Target, a peroxiredoxin from Actinomycetota: MPEIGDIAPDFTLKETFDTSVTLSDYRGKQNVLLFFHPFSYTEICEGEICELRDDARYERDDLVILNVACDAWPIRQAYKEQLGANGVFLADFWPHGVASKAYGVFDEEWGTCMRGTFLIDMEGVIREKTVNMFIGDRRDQSNYLDSLS
Binder, the starting sequence of 81 residues: GEMTPRDLYNLMLKAVKNLAGDDPEFWDYAYEWYDYLLDENGLDPEGDGDAVFPESELPYVRRWIRNFKLYLRIMKRRRRR

Predicted structure:
């Protein structure tokens, strides 16, 4: 699992059939809030995501939210649309959980990522980390952006 | 057991038939999802139907099917307008 001060592991994940997002493309452009959650369409995940959506702190031009789960991209897009959620929804499905494994948040028993949040600055450095490795443990979302002025 | 892309596609089509009968839009969803999965694995939907998924991938193939069934239910609810 990467630590605060490490260079964030790079990845490329599907957004839609024809589009992919590479983490390192944000370097020099935006800070990244990388947000892993176990499943689309579950109560705790929905609550966390809607809390991000409804919080004005995330309405900044210098920040992108990358929302990652190990579900197929059509599910990821349908979920985003249903919630009216902010950010970019990505599918860490095939190769299964490759980004989740690189961030140390993949759970082999559940076959998906746990609740990991990483703030990555414009130099690609991890500045904040909140990780709950138990699927039932909702994250405290009050401090994700503390290292941004 | 072993699972092939043809087995996967047949399970997906059965799910479409059960939920949406012969609705061509829902049959198109099955092909789009199947094509996507095979393309990401370097497989050709027209030529590699008899390949065998590695046993280590079978839990994720089963999860794909569960995701597909959920997607069908979501899209059917959206069509009621």
């Amino acid at each position: 699992m990467p630590e605060i001060g490490d260079i964030a592991p790079d990845f490329t994940l599907k957004e839609t059939f024809d589009t992919s997002v590479t983490l390192s493309d944000y370097r020099g452009k935006q800070n990244v809030l990388l947000f892993f959650h176990p499943f689309s369409y579950t109560e705790i995940c929905e609550g966390e995501i809607c809390e991000l959506r409804d919080d004005a702190r995330y309405e900044r031009d210098d920040l992108v939210i990358l929302n990652v789960a190990c579900d197929a991209w059509p599910i990821r897009q349908a979920y985003k649309e249903q919630l009216g959620a902010n950010g970019v929804f990505l599918a860490d499905f095939w190769p299964h959980g490759v980004a989740s494994k690189a961030y140390g948040v993949f759970d082999e028993e559940w076959g998906t990522c746990m609740r990991g949040t990483f703030l990555i600055d414009m130099e690609g450095v991890i500045r904040e980390k909140t990780v709950n490795m138990f699927i039932g443990d909702r994250r405290d979302q009050s401090n994700y952006l503390d290292s941004l002025s | 057991g072993e699972m092939t892309p043809r087995d996967l596609y047949n399970l997906m089509l059965k799910a479409v038939k059960n939920l949406a009968g012969d609705d061509p839009e829902f049959w198109d969803y099955a092909y789009e999802w199947y094509d996507y999965l095979l393309d990401e694995n370097g497989l050709d939907p027209e030529g590699d139907g008899d390949a065998v998924f590695p046993e280590s991938e079978l839990p994720y193939v089963r999860r794909w099917i569960r995701n597909f069934k959920l997607y069908l239910r979501i899209m059917k609810r959206r069509r009621r307008r």

The site is a largely greasy, aromatic patch on the target. Trp73, Pro74, Ile75, Ala78 and Glu81 lie in helices, Lys14 in a strand, and Phe17, Tyr41, Asp71, Ala72, Phe93, Trp94 and His96 in loops. The binder meets it with its second and third helices. Trp33 and Tyr71 pack around Pro74 and Ile75, Glu40 pairs with Lys14, and Arg63 pairs with Asp71.

Structures and binding changes alike come from a prediction model, and nothing here was measured in the lab. Each trial tests one edit on the parent sequence, the best design so far, and an edit is kept only if it is predicted to bind better.

## Trial 1: Y71V

Which direction does the predicted affinity for the target move with Y71V? Tyr71, on the binder's third helix, packs on the target's Pro74 and Ile75.

Prediction: Downward. The edit is not kept. The model finds no pose for the variant that can be trusted, so Val71's contacts cannot be read. Valine is smaller and has no aromatic ring, which probably leaves Pro74 and Ile75 less well covered.

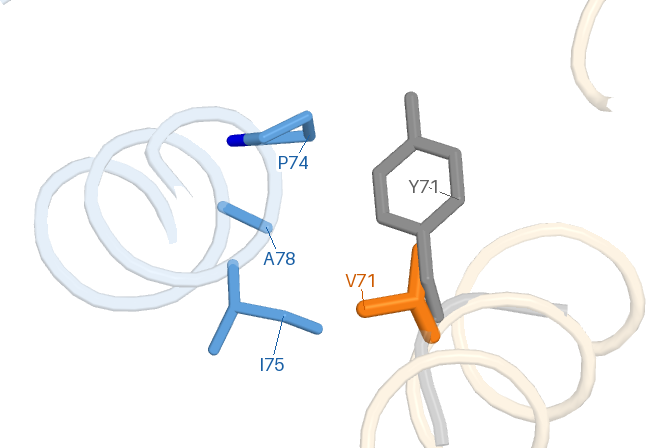
Close-up of Y71V, with the variant laid onto the earlier design's pose: old side chain gray, new one orange, and the target's Pro74, Ile75 and Ala78 blue. These views use one predicted model apiece and draw its polar contacts as dashes; only those that persist from model to model count as bonds in the text.

## Trial 2: L37V

If you can, please tell me: with the L37V variant, is the binder predicted to become less sticky toward the target? Leu37, on the second helix, packs on the target's Trp94.

Prediction: No, about equally sticky. The parent sequence stays as it is. Val37 still packs on Trp94, though the binder's Glu57 loses its own contact there. A slightly shorter greasy side chain seems to be enough at this spot.

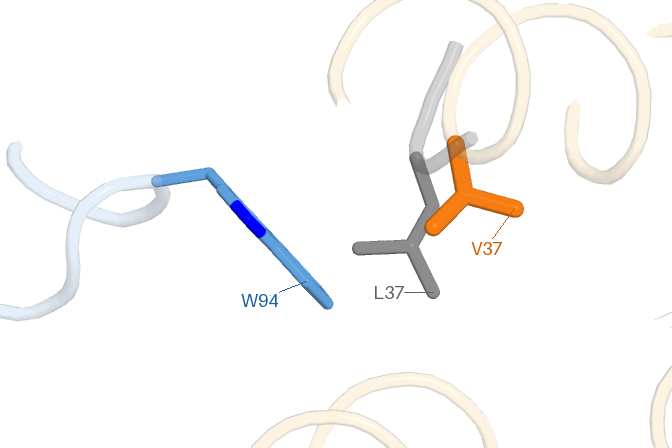
Close-up of L37V beside the target's Trp94.

## Trial 3: N67Q

If you have time, could you check for me whether N67Q is predicted to give the target a stronger partner than the parent sequence? Asn67, on the third helix, hydrogen-bonds to the target's Asp71 and to the backbone of Ala72, and packs on Asp71 and Ile75.

Prediction: Yes, a stronger partner, and N67Q joins the parent sequence. Gln67 keeps both hydrogen bonds and adds packing on Ala72 and Phe93. Elsewhere, Asp39 now meets Phe17, Tyr60 meets Phe93, and Arg63 hydrogen-bonds to His96, while Glu40 and Asn41 let go of Trp94. The likely reason is reach: glutamine has the same amide group on a longer chain.

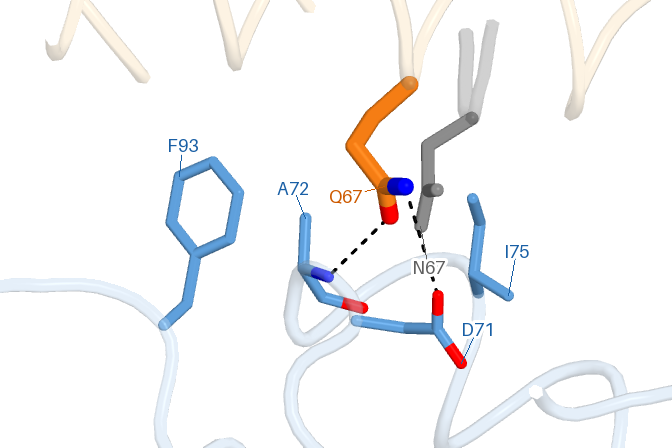
Close-up of N67Q with the target's Asp71, Ala72, Ile75 and Phe93.

## Trial 4: Y36L

Say whether Y36L hurts or helps the binder's predicted binding to the target. In the parent sequence, Tyr36 on the second helix packs on the target's Phe17 and Trp73.

Prediction: Hurts. The edit is dropped. Leu36 packs on the same two residues, so the list of contacts does not explain the loss. One plausible reading is that an aromatic ring suits these aromatic neighbors better than leucine's branched chain.

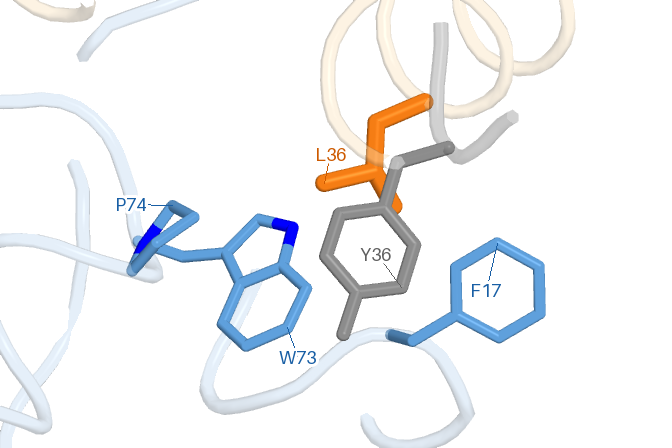
Close-up of Y36L with the target's Phe17, Trp73 and Pro74.

## Trial 5: Y71L

Tell me whether Y71L is predicted to leave the binder binding the target better or worse than the parent sequence. This is the Tyr71 of the first trial, still packed on the target's Pro74 and Ile75.

Prediction: Worse, by a large margin, so tyrosine stays. Again the model offers no dependable pose, and Leu71's contacts remain unknown. Leucine is larger than valine yet falls further, so bulk alone does not account for the two results. What both lack is tyrosine's aromatic ring and hydroxyl, which probably matter here.

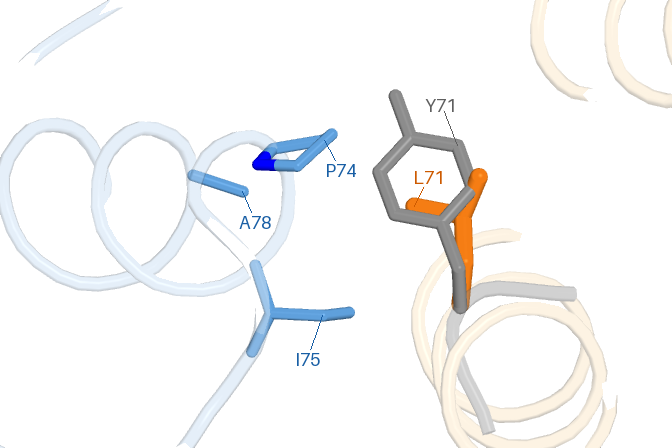
Close-up of Y71L with the target's Pro74, Ile75 and Ala78.

## Trial 6: D39W

Does D39W impair the predicted binding of this binder to the target? Asp39, on the second helix, packs on the target's Phe17.

Prediction: No, it improves binding, and D39W joins N67Q in the parent sequence. Trp39 packs on the same residue, Phe17. The gain probably comes from the kind of contact: a broad aromatic side chain suits a phenylalanine better than a small charged one.

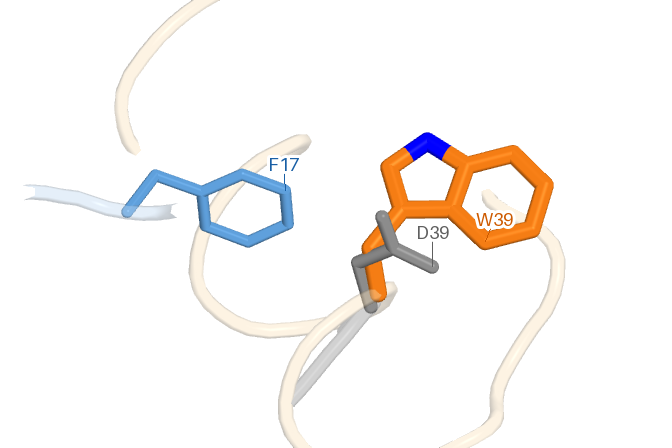
Close-up of D39W beside the target's Phe17.

## Trial 7: R63N

Which direction does the predicted affinity for the target move with R63N? Arg63, on the third helix, packs on the target's Phe93 and His96 and hydrogen-bonds to His96.

Prediction: Downward, and a long way. The arginine stays. Asn63 only grazes Phe93 and His96, the hydrogen bond is gone, and the binder's Trp64 loses its packing on Pro74. Asparagine is probably too short to do arginine's work.

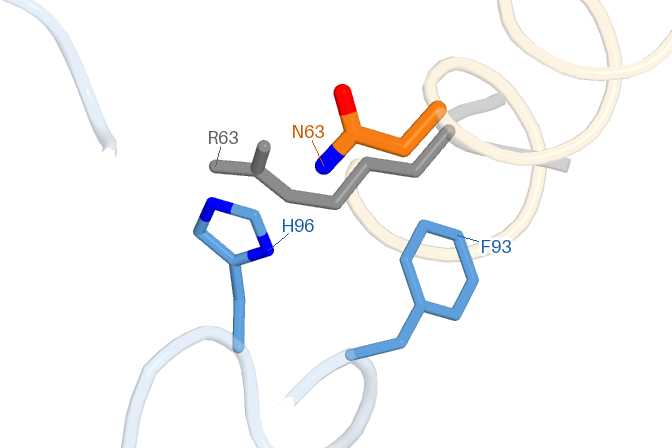
Close-up of R63N with the target's Phe93 and His96.

## Trial 8: R63H

If you can, please tell me: with the R63H variant, is the binder predicted to become less sticky toward the target? The same Arg63 is replaced, with its packing on Phe93 and His96 and its hydrogen bond to His96.

Prediction: Yes, much less sticky, and the edit is rejected. His63 still packs on both residues but makes no hydrogen bond to His96. Elsewhere, the salt bridge between the binder's Glu40 and the target's Lys14 disappears. Packing alone seems not to replace arginine's long, charged, hydrogen-bonding side chain.

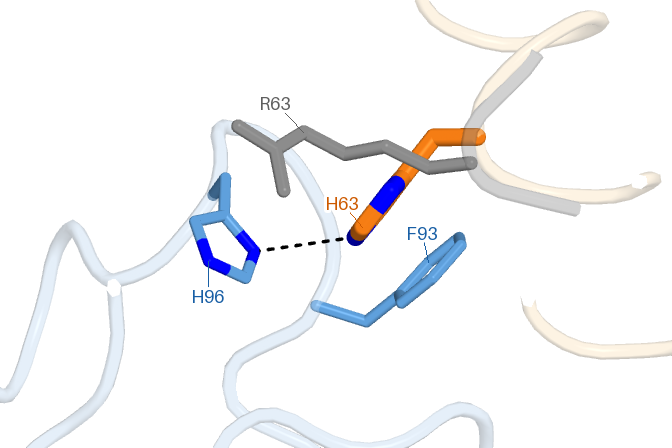
Close-up of R63H with the target's Phe93 and His96.

## Trial 9: E57D

If you have time, could you check for me whether E57D is predicted to give the target a stronger partner than the parent sequence? Glu57, on the third helix, makes only marginal contact with the target's Trp94.

Prediction: No, a roughly equivalent one, so the parent sequence is unchanged. Asp57 has no lasting contact with the target. Little was at stake, since the old side chain contributed so little and the new one carries the same charge.

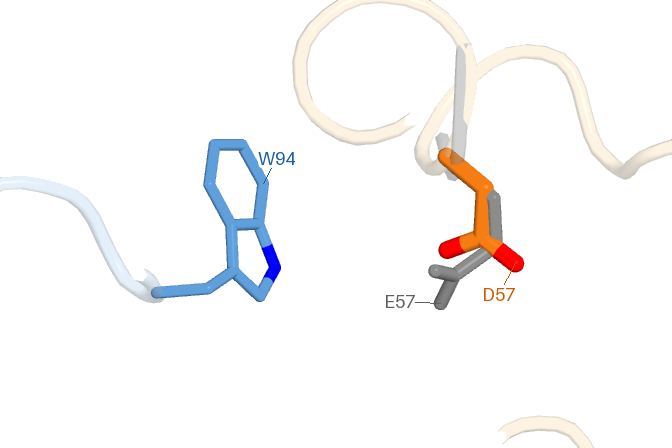
Close-up of E57D near the target's Trp94.

## Trial 10: E40P

Say whether E40P hurts or helps the binder's predicted binding to the target. Glu40, on the second helix, packs on the target's Lys14 and Phe17, forms a salt bridge with Lys14 and hydrogen-bonds to Trp73.

Prediction: Hurts. Glutamate is retained. Pro40 keeps only the packing on Phe17. The likely cost is the lost negative charge facing Lys14, together with the hydrogen bond.

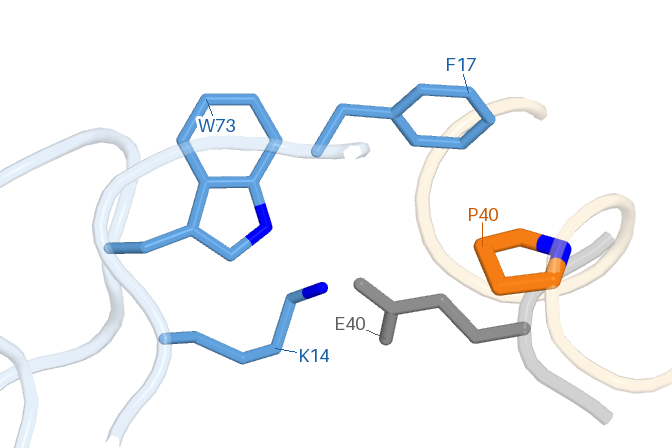
Close-up of E40P with the target's Lys14, Phe17 and Trp73.

## Trial 11: E40M

Tell me whether E40M is predicted to leave the binder binding the target better or worse than the parent sequence. The starting point is the same Glu40, with its salt bridge to Lys14, its hydrogen bond to Trp73 and its packing on Lys14 and Phe17.

Prediction: Worse, so this edit goes no further either. Met40 keeps the packing on both Lys14 and Phe17, but the salt bridge and hydrogen bond vanish. That again suggests glutamate's polar contacts matter here, not just its bulk.

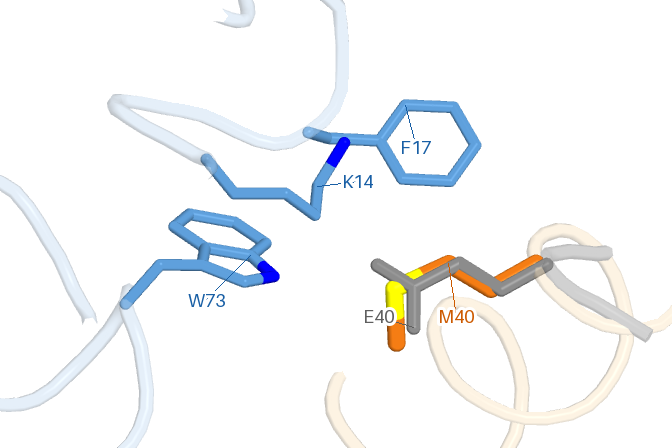
Close-up of E40M with the target's Lys14, Phe17 and Trp73.

## Trial 12: W33D

Does W33D impair the predicted binding of this binder to the target? Trp33, on the second helix, packs on the target's Ala72, Pro74 and Ile75.

Prediction: Yes, binding is badly impaired, and tryptophan stays. No reliable pose emerges, so Asp33's contacts cannot be given. A small, charged side chain is probably a poor match for such a greasy surface.

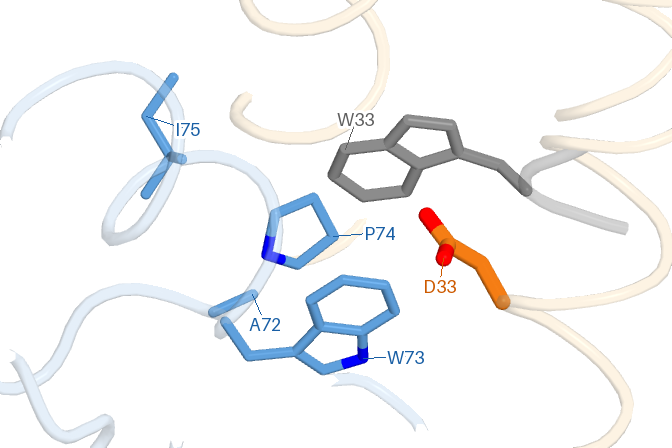
Close-up of W33D with the target's Ala72, Trp73, Pro74 and Ile75.

## Trial 13: Y60H

Which direction does the predicted affinity for the target move with Y60H? Tyr60, on the third helix, packs on the target's Phe93 and Trp94.

Prediction: Upward. The parent sequence now carries N67Q, D39W and Y60H. His60 packs on the same two residues, so the contacts do not explain the gain. Histidine is still aromatic, and its smaller ring may simply fit better.

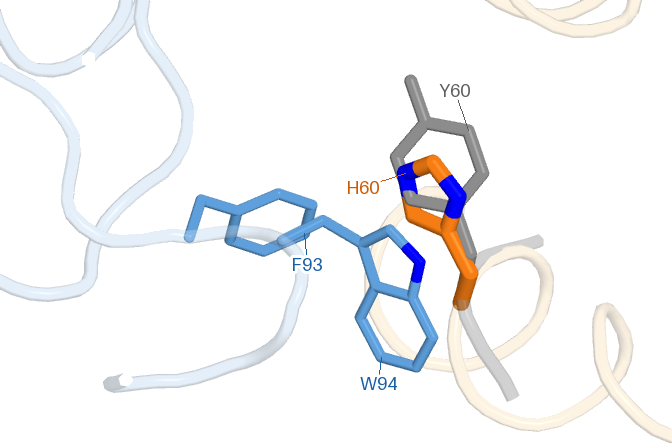
Close-up of Y60H with the target's Phe93 and Trp94.

## Trial 14: S56E

If you can, please tell me: with the S56E variant, is the binder predicted to become less sticky toward the target? Ser56, on the third helix, sits at the fringe of the interface, just brushing the target's Trp94.

Prediction: Yes, less sticky. Serine is kept. Glu56 finds no stable contact, while the binder's Pro59 loses its packing on Trp94 and Arg63 its hydrogen bond to His96. The larger, charged side chain may disturb these neighbors, though the contacts cannot prove it.

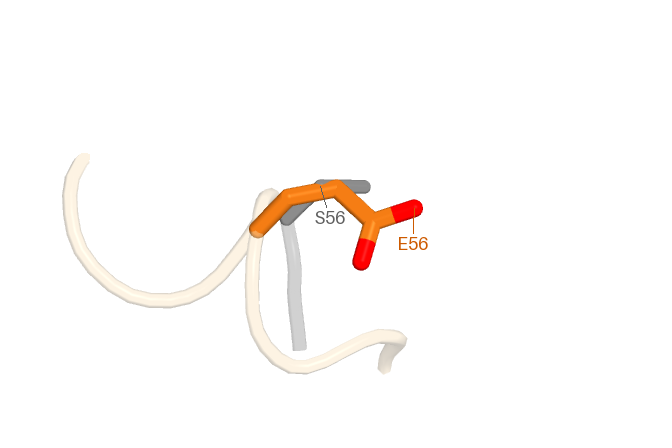
Close-up of S56E, where no target residue is close enough to be drawn.

## Trial 15: W64M

If you have time, could you check for me whether W64M is predicted to give the target a stronger partner than the parent sequence? Trp64, on the third helix, packs on the target's Ala72, Pro74 and Phe93.

Prediction: No, a much weaker one, and the edit is discarded. Met64 holds on to Phe93 only. Pro59 also loses Trp94, while Arg78 gains packing on Ala78. Methionine is probably too slim to span the surface that tryptophan covers.

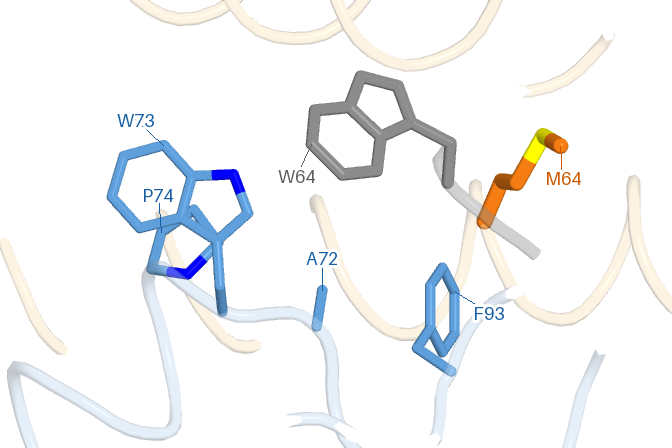
Close-up of W64M with the target's Ala72, Trp73, Pro74 and Phe93.

## Trial 16: W39D

Say whether W39D hurts or helps the binder's predicted binding to the target. It restores the original aspartate in place of Trp39, which packs on the target's Phe17.

Prediction: Hurts, severely. Trp39 stays. Asp39 still packs on Phe17, and Glu57 gains contact with Trp94, but Pro59 loses Trp94 and Arg63 loses its hydrogen bond to His96. As in the D39W trial, the broad aromatic side chain appears to suit Phe17 better than the small acid.

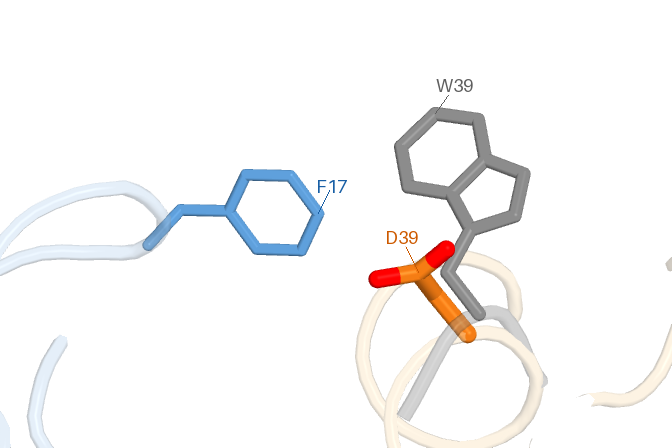
Close-up of W39D beside the target's Phe17.

## Trial 17: W33F

Tell me whether W33F is predicted to leave the binder binding the target better or worse than the parent sequence. Trp33 packs on the target's Ala72, Pro74 and Ile75.

Prediction: Worse, by a wide margin, so the edit is not adopted. Phe33 reaches only Pro74. Pro59's packing on Trp94 and Arg63's hydrogen bond to His96 are lost too. Phenylalanine is aromatic but smaller, so tryptophan's extra size probably counts here.

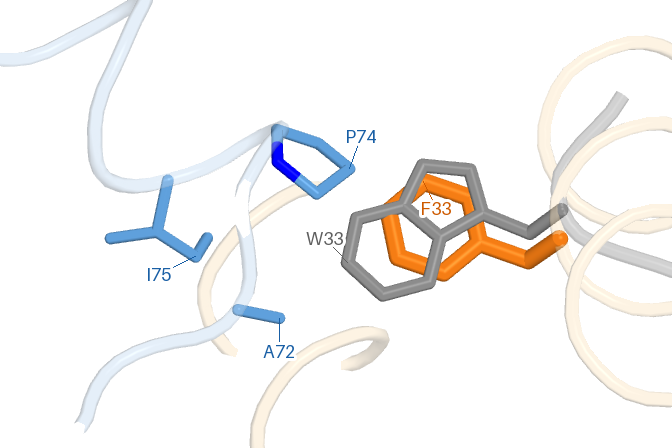
Close-up of W33F with the target's Ala72, Pro74 and Ile75.

## Trial 18: W64L

Does W64L impair the predicted binding of this binder to the target? Trp64 is the residue that packs on the target's Ala72, Pro74 and Phe93.

Prediction: Yes, binding is badly impaired, and tryptophan remains. Leu64 keeps only Phe93, just as methionine does. Glu40 gains a hydrogen bond to Trp73, and Asn41 both packs on and hydrogen-bonds to Trp94, but Trp39 loses Phe17 and Pro59 loses Trp94. The new polar contacts evidently do not make up for the lost aromatic bulk.

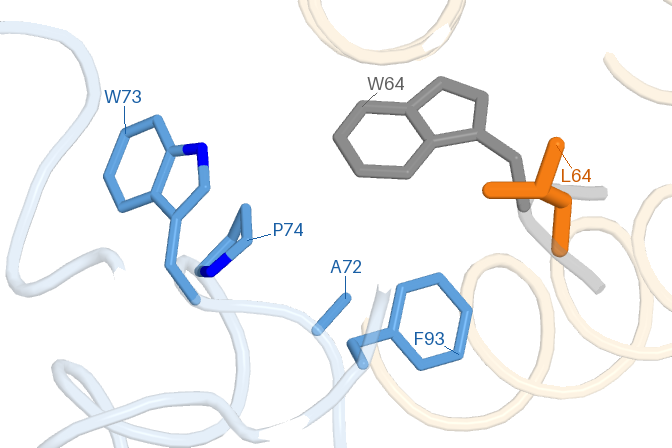
Close-up of W64L with the target's Ala72, Trp73, Pro74 and Phe93.

## Trial 19: Y36V

Which direction does the predicted affinity for the target move with Y36V? Tyr36 packs on the target's Phe17 and Trp73.

Prediction: Downward, and tyrosine stays. Val36 touches the same two residues, while the binder's Trp33 loses Ala72. As with leucine, the missing aromatic ring is the likeliest cause.

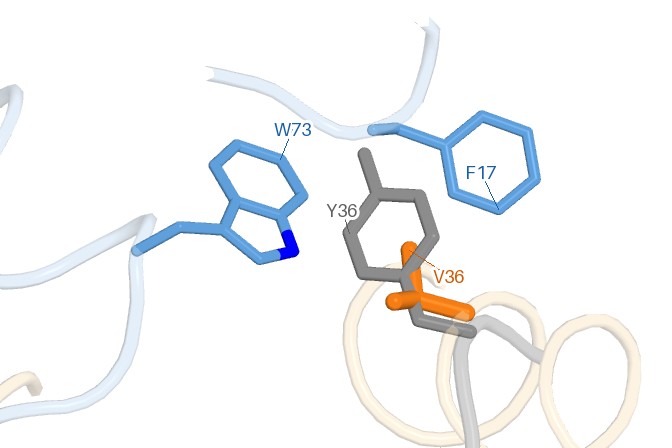
Close-up of Y36V with the target's Phe17 and Trp73.

## The best design

The best design is the starting sequence with N67Q + D39W + Y60H, and it is predicted to bind far better than the start.

Final binder sequence: GEMTPRDLYNLMLKAVKNLAGDDPEFWDYAYEWYDYLLWENGLDPEGDGDAVFPESELPHVRRWIRQFKLYLRIMKRRRRR

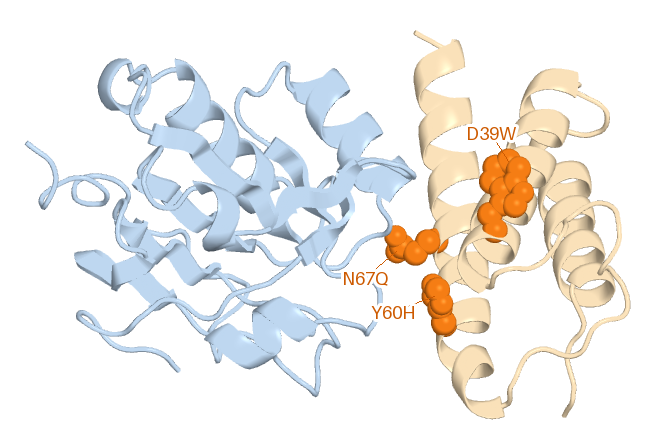
The whole final complex, with the target pale blue, the binder pale orange, and the side chains that differ from the start shown as orange spheres.

## What this target wants from a binder

The predictions favor large aromatic side chains over the greasy surface. Positions 33 and 64 want tryptophan: phenylalanine or aspartate at 33, and methionine or leucine at 64, all cost a great deal. Tyrosine is preferred at 71 and 36 over either aliphatic residue tried. At 39, facing Phe17, tryptophan beats aspartate in both directions of the swap.

Polar groups earn their place where they have a partner. Arg63 serves Phe93 and His96, and neither asparagine nor histidine replaces it. Glu40 answers Lys14, and both uncharged substitutes are worse. At 67, glutamine does better than the shorter asparagine beside Asp71 and Ala72. Histidine is favored over tyrosine at 60, for reasons the contacts leave open.

The edges are more forgiving. Leu37 and Glu57 each accept one close relative with little change, though bolder edits there are untested. Avoid trimming the central aromatics, removing the charges at 40 and 63, or adding an acid at 56.